Engineer: The target is a bacterial YcfA family protein, or possibly one domain of it: MQRDKSKVEKGLLTKGFRVNENDHHYFIYYTQECKKTTVKTKTSHTKKMKTISDHLLSQMAKQCRLTKSDFLDLIDCPLTQDKYEQILKDRDILK

The starting binder is a nanobody: QVQLQESGGGLVQPGGSLRLSCAASGTDEPIYQFGWYRQAPGKERELVASITIPERALYAESVEGRFTISRDNVKNTLYLQMNSLKPEDTAMYYCRDLLSGSWGQGTQVTVSS

Modelled complex:
């Protein structure tokens, strides 16, 4: 199932990700204490592509250390930043 | 296309304060990641502060405790309250919509006695 690229990008920004200042299609996760992490994902730089394919969504989910289902929940709102950060801690990605 | 306009710069003495504003137009949506940058003569442009929705601010070490970034989502406007200004804060200040990459034209801040 495809998703609108703009909505995916905005979803990431509401959940603790920040756009990298040197490359606008990289999103880096910052903790609730505003600490930069190694968790990052990217969207296509191509202006013609307005949607993100199901395959690319799966790749983004892996980069965010989530199942595809949890990634879509992160983007579509049910998975909060607090719960996402707890998942990362439970998997020893964060301390 | 997002258009950004800074205002509020000027000449101020050391220890003084200024409040910068950045109005966003050309979009009905809020700017999800807003930032203030500055560029002093002969130096590279550097991030000063940024803020997201929900509001979480990040500051450069050189301004922590002195500057406060804030936003008004209804007006789609970004603010930078600058207190305890120092001569080294002298620079052209730019706002940026980090998702679109758009820049404002800048507003000059000069801190000198």
């Amino acid at each position: 199932m495809q998703r609108d690229k703009s909505k995916v990008e905005k979803g990431l920004l509401t959940k603790g990700f920040r756009v990298n200042e040197n490359d606008h299609h990289y999103f880096i996760y910052y903790t609730q204490e505003c600490k930069k992490t190694t968790v990052k994902t990217k969207t296509s730089h191509t202006k013609k592509m307005k949607t993100i394919s199901d395959h690319l969504l799966s790749q983004m989910a892996k980069q965010c250390r989530l199942t595809k289902s949890d990634f879509l929940d992160l983007i579509d709102c049910p998975l909060t930043q607090d719960k996402y950060e707890q998942i990362l801690k439970d998997r020893d990605i964060l301390k | 296309q997002v258009q950004l306009q800074e205002s509020g710069g000027g000449l101020v003495q050391p220890g003084g304060s200024l409040r910068l504003s950045c109005a966003a137009s050309g979009t009905d949506e809020p700017i999800y990641q807003f930032g203030w940058y500055r560029q002093a003569p002969g130096k590279e442009r550097e991030l000063v502060a940024s803020i997201t929705i929900p509001e979480r601010a990040l500051y450069a070490e050189s301004v922590e405790g002195r500057f406060t970034i804030s936003r008004d989502n209804v007006k789609n406007t970004l603010y930078l309250q600058m207190n305890s200004l120092k001569p080294e804060d002298t620079a052209m200040y730019y706002c940026r919509d980090l998702l679109s990459g758009s820049w404002g034209q800048g507003t000059q801040v000069t801190v000198s006695s």

How does it sit?

Analyst: All structures and outcomes here are computed, not measured. Numbering is sequential along each chain. In the binder's CDR1, Glu29 forms a salt bridge with target Lys10, Tyr32 lies against the helix bearing Lys10, Leu13 and Thr14, and Gln33 hydrogen-bonds to the target's Val19 backbone. CDR2 surrounds target Arg18 with Ser50, Thr52, Arg56 and Leu58, while its Pro54 rests on target Thr14. In CDR3, Arg96 bonds to the target's Glu21 backbone, and Leu99 contacts target Glu9, Leu13 and Phe27.

Engineer: Can the binder mutation L58F be regarded as beneficial for engaging the target?

Analyst: No, it is predicted to be detrimental. Leu58 sits against target Arg18, and with phenylalanine no reliable binding pose emerges. The rigid ring may fit poorly there.

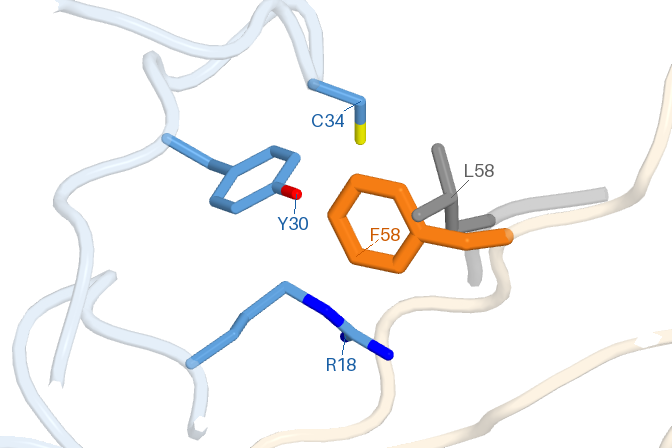
L58F near target Arg18, Tyr30 and Cys34, with the old side chain gray, the new one orange and target residues blue. In every panel, a dashed line is a polar contact in that particular model; a bond that most other predictions lack is treated as absent in the text.

Engineer: Suppose R56D were present. Would this become a poorer binder?

Analyst: Yes, a poorer one in the prediction. Arg56 reaches target Gln81 and the backbone of target Gln32. Aspartate, shorter and oppositely charged, probably cannot replace those hydrogen bonds, and the pose becomes uncertain.

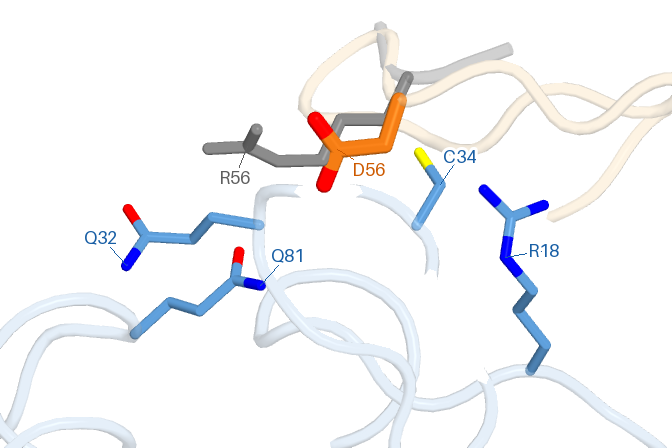
R56D near target Arg18, Gln32, Cys34 and Gln81.

Engineer: Consider G101Y. Does it raise, lower or preserve binding?

Analyst: It preserves predicted binding. Gly101 in CDR3 only grazes target His24, and tyrosine merely brushes His24 and His45, although binder Tyr37 gains contact with target Glu21. The starting design remains the template.

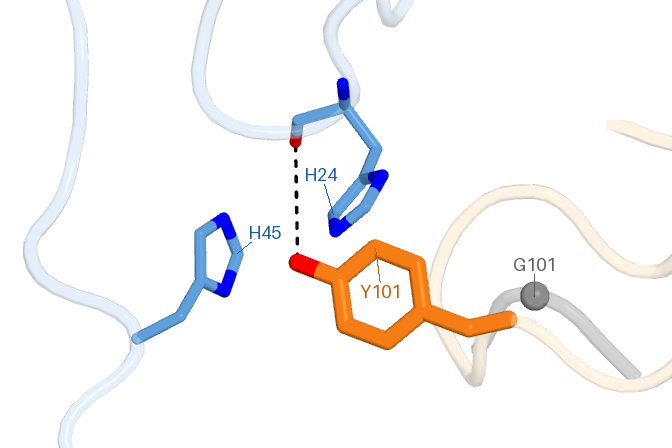
G101Y near target His24 and His45.

Engineer: Is L58I+L99G likely to strengthen binding?

Analyst: No, it is predicted to weaken it. No dependable pose remains. Glycine removes the side chain that meets target Leu13 and Phe27, and isoleucine changes the shape beside Arg18. Either could be responsible.

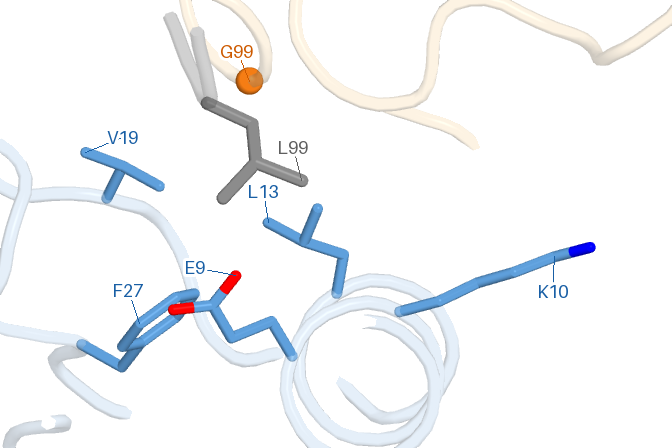
L99G near target Glu9, Lys10, Leu13, Val19 and Phe27.

Engineer: Is it true that Y32T would leave binding unaffected?

Analyst: No, predicted binding drops. The tyrosine ring covers target Lys10, Leu13 and Thr14. Threonine is probably too small to span that helix face, and the model finds no convincing pose.

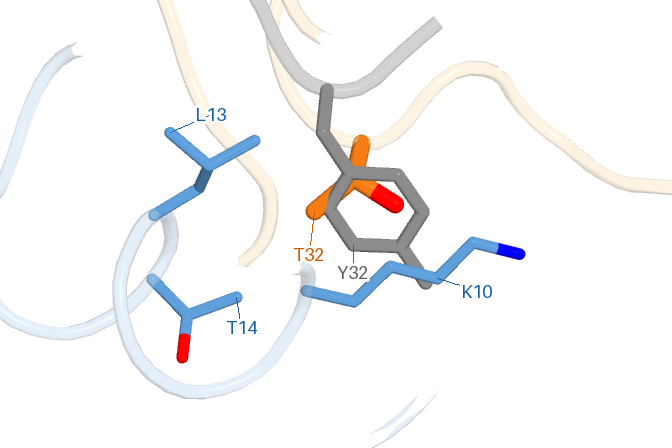
Y32T near target Lys10, Leu13 and Thr14.

Engineer: Can S50N be regarded as beneficial?

Analyst: No, it is predicted to be inconsequential. Asparagine, also small and polar, keeps serine's hydrogen bond to target Arg18, though binder Arg56 loses its bond to the target's Gln32 backbone. The template stays.

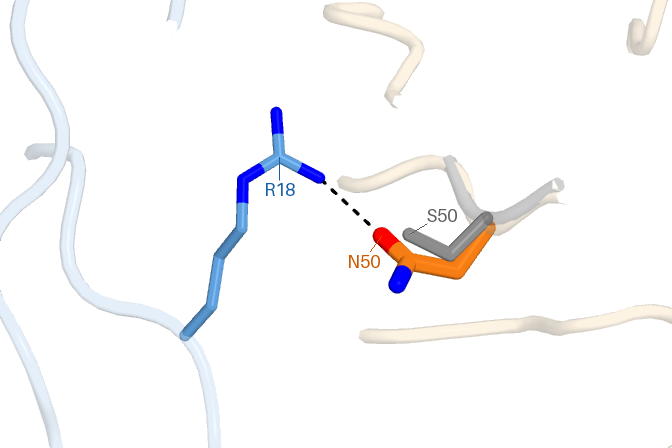
S50N near target Arg18.

Engineer: Suppose I51F were present. Would the binder be poorer?

Analyst: Yes, it is expected to be poorer. Ile51 hardly meets target Arg18, so its contacts do not explain why the pose becomes unreliable. A larger ring might distort CDR2.

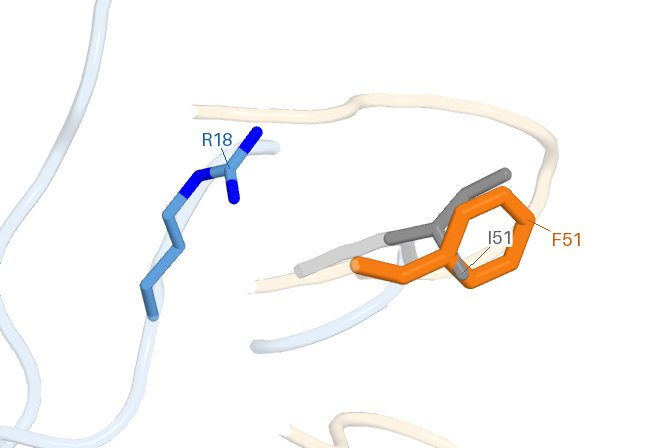
I51F near target Arg18.

Engineer: Consider S50W. Does binding rise, fall or hold?

Analyst: Predicted binding falls. Serine's bond to target Arg18 gives way to a bulky ring that probably crowds the site, leaving no trustworthy pose.

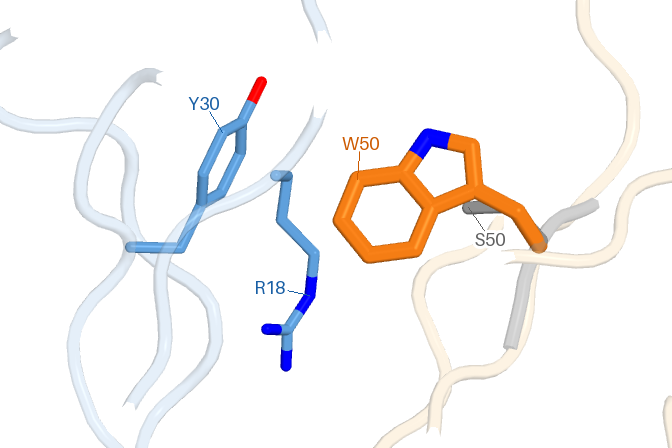
S50W near target Arg18 and Tyr30.

Engineer: Is P54Q likely to strengthen binding?

Analyst: Yes, the predicted gain is large. Proline only rests on target Thr14, whereas glutamine keeps that contact and hydrogen-bonds to its backbone, plausibly anchoring CDR2 at the helix end. Binder Gln33, Tyr37 and Leu47 also engage target Glu21, while a few contacts go, including binder Arg96's bond to that residue. This mutant becomes the template.

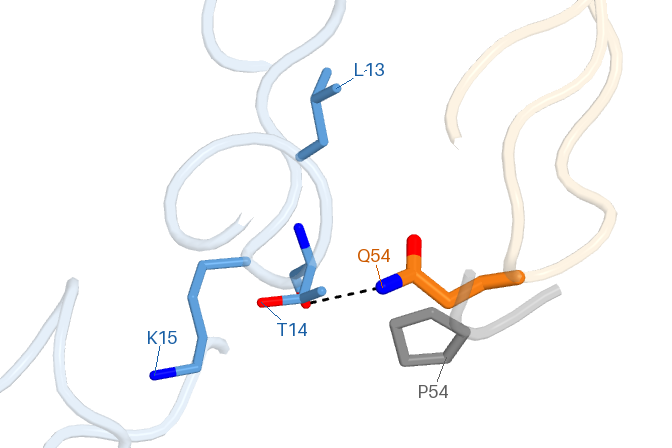
P54Q near target Leu13, Thr14 and Lys15.

Engineer: Is it true that L58W would leave binding unaffected?

Analyst: No, binding is expected to drop. Leu58 now fits against target Arg18 and Tyr30, but tryptophan only skims Arg18. Binder Ser50 loses its bonds to target Arg18 and Glu21, and binder Gln33 its bond to Glu21, suggesting that the bulk disturbs neighbouring contacts.

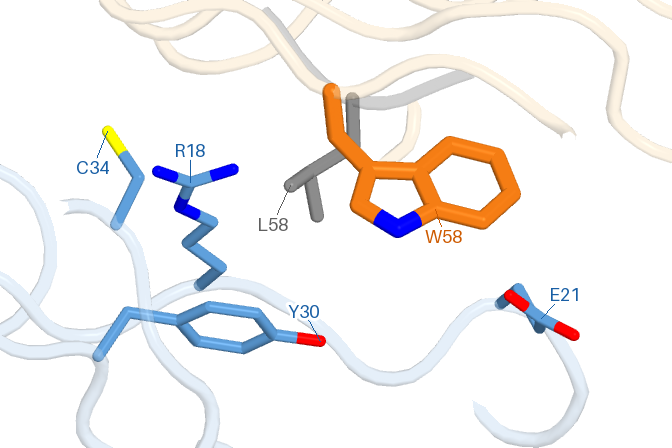
L58W near target Arg18, Glu21, Tyr30 and Cys34.

Engineer: Can S50L be regarded as beneficial?

Analyst: No, the model finds it detrimental. In this template Ser50 bonds to both target Arg18 and Glu21. Leucine's side chain can do neither, and binder Gln33 and Tyr37 also lose their bonds to Glu21.

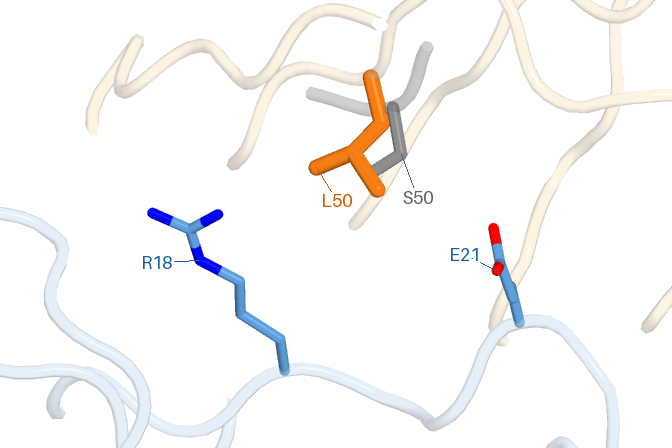
S50L near target Arg18 and Glu21.

Engineer: Suppose E29D+L58H were present. Would the binder be poorer?

Analyst: Yes, poorer by prediction. Aspartate keeps the salt bridge to target Lys10. Histidine trades leucine's packing on target Arg18 and Tyr30 for a bond to Glu21, and binder Ser50 releases Arg18. That points toward position 58, but the mutations are not separated.

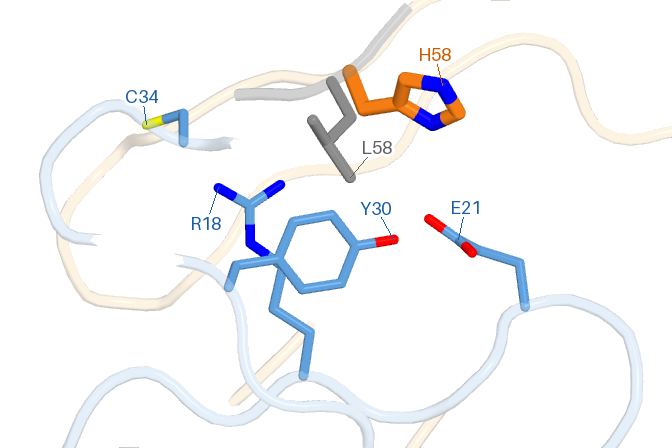
L58H near target Arg18, Glu21, Tyr30 and Cys34.

Engineer: Consider S50R+L98A. Does it raise, lower or preserve binding?

Analyst: It lowers predicted binding sharply. No credible pose survives. Arginine puts a long, positive side chain beside target Arg18, while alanine shortens the CDR3 leucine lying on target Val19 and Glu21. Both may contribute.

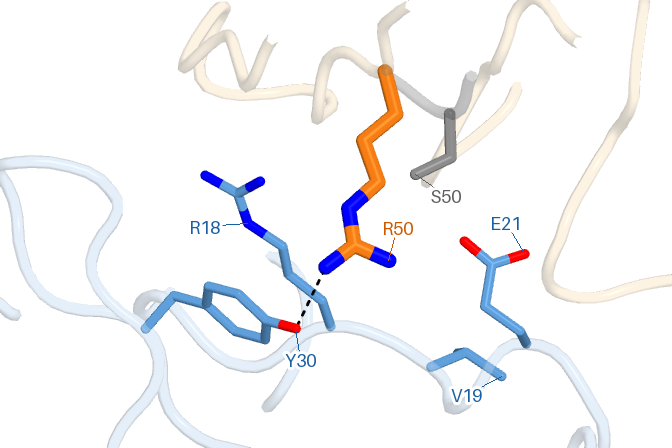
S50R near target Arg18, Val19, Glu21 and Tyr30.

Engineer: Is E55N+R96L likely to strengthen binding?

Analyst: Yes, according to the prediction. Position 55 has no lasting target contact either way, and position 96 only skims target His24 before and after. New hydrogen bonds appear elsewhere, from binder Tyr37 to target His24 and from binder Gln54 to target Gln81. The effect seems indirect, and neither mutation can take sole credit. Both enter the template.

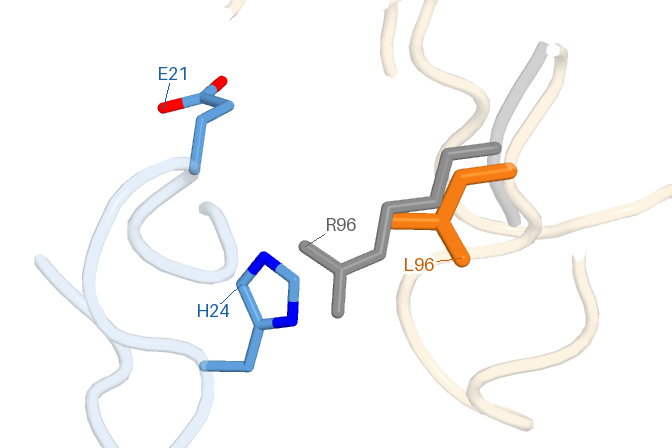
R96L near target Glu21 and His24.

Engineer: Is it true that L58F+S100Y would leave binding unaffected?

Analyst: No, predicted binding drops steeply. Phenylalanine contacts target Arg18 and Tyr30, and tyrosine bonds to target Lys10, where serine only grazed Lys47. However, binder Gln54 loses target Gln81, and binder Arg56 loses its backbone bond to Arg18. L58F also fares worse alone, but these contacts do not explain the size of this drop.

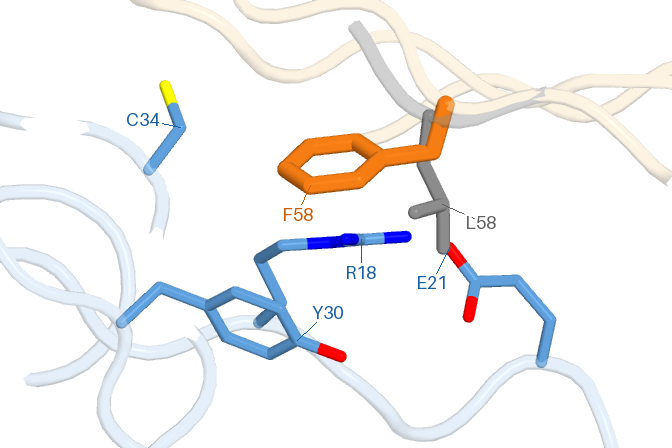
L58F near target Arg18, Glu21, Tyr30 and Cys34.

Engineer: Can E29W be regarded as beneficial?

Analyst: No, it is computed to be detrimental. Uncharged tryptophan gives up the salt bridge and scarcely reaches target Lys10. Binder Gln54 also shifts from target Thr14 and Gln81 to the Leu13 backbone. The charge pair may help hold the binder in register.

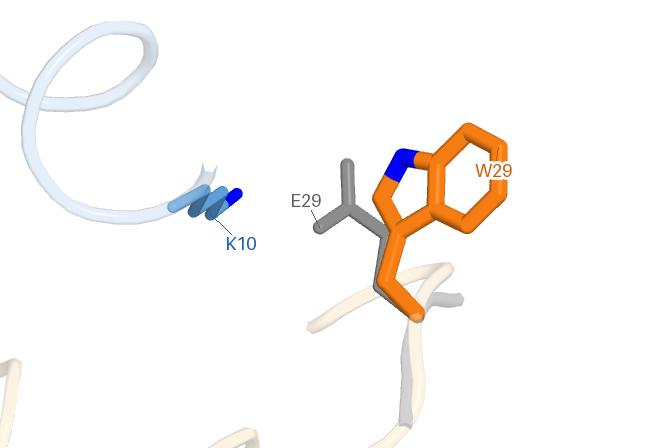
E29W near target Lys10.

Engineer: Suppose Q54N+A57Q were present. Would the binder be poorer?

Analyst: Yes, the model makes it poorer. Asparagine, one carbon shorter than glutamine, loses the bonds to target Thr14 and Gln81. Position 57 only brushes target Arg18 either way. Lost reach is the likelier cause, though A57Q cannot be excluded.

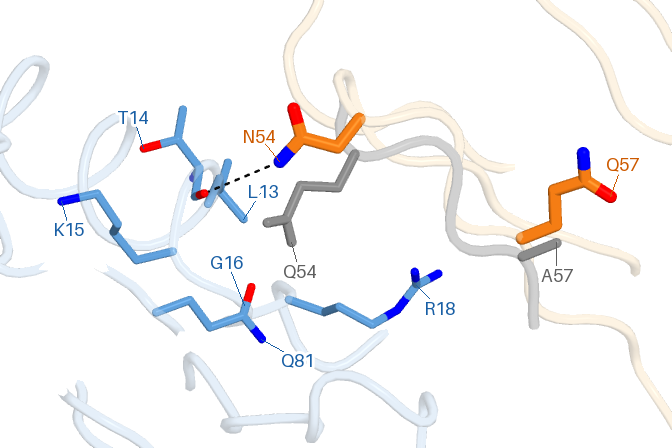
Q54N+A57Q near target Leu13, Thr14, Lys15, Gly16, Arg18 and Gln81.

Engineer: Consider T52D. What does it do to binding?

Analyst: It raises predicted binding. Aspartate keeps threonine's packing on target Arg18 and adds a salt bridge. Binder Arg56 gains bonds to the target's Gly16 and Tyr30 backbones, and comes close to the like-charged Arg18, a repulsion the aspartate may offset. This becomes the template.

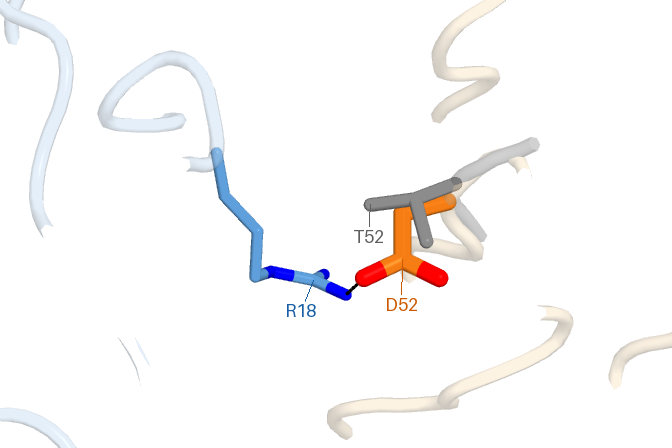
T52D near target Arg18.

Engineer: Is D52T+L98A likely to strengthen binding?

Analyst: No, it is expected to weaken it. Threonine gives up the salt bridge to target Arg18, and alanine keeps little of leucine's contact with target Val19 and Glu21. Binder Tyr37 also loses its bonds to target Glu21 and His24. Undoing T52D probably costs something, while alanine's share is unknown.

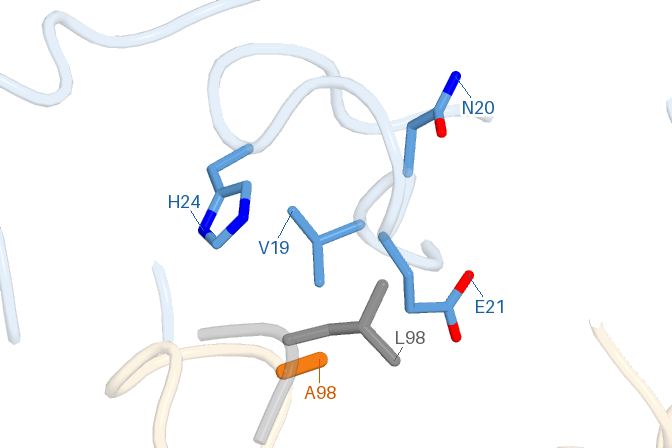
L98A near target Val19, Asn20, Glu21 and His24.

Engineer: Which design is best overall?

Analyst: The one carrying T52D+P54Q+E55N+R96L, predicted to bind far better than the start, with a confidently modelled interface: QVQLQESGGGLVQPGGSLRLSCAASGTDEPIYQFGWYRQAPGKERELVASIDIQNRALYAESVEGRFTISRDNVKNTLYLQMNSLKPEDTAMYYCLDLLSGSWGQGTQVTVSS

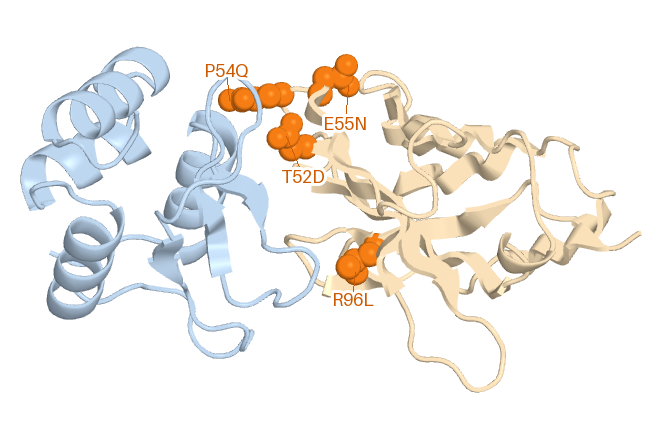
The final complex, with the target pale blue, the binder pale orange and side chains that differ from the start as orange spheres.

Engineer: What does this target want from a binder?

Analyst: The predictions favor surrounding target Arg18 with an acid at binder position 52, a small polar residue at 50 and leucine at 58. They favor glutamine at 54, long enough to reach target Thr14 and Gln81, and arginine at 56 for bonds to the target backbone. The target helix suits an acid at binder position 29, facing Lys10, and tyrosine at 32. Binder Leu98 and Leu99 supply nonpolar packing, though they are changed only in pairs with other positions, and binder Gln33, Tyr37 and Leu47 gather around target Glu21. Asn55 and Leu96 are favored together.

The predictions argue against large aromatic rings at binder positions 50, 51 and 58, leucine at 50, shrinking Tyr32, reversing the charge at 56 and trading the acid at 29 for tryptophan.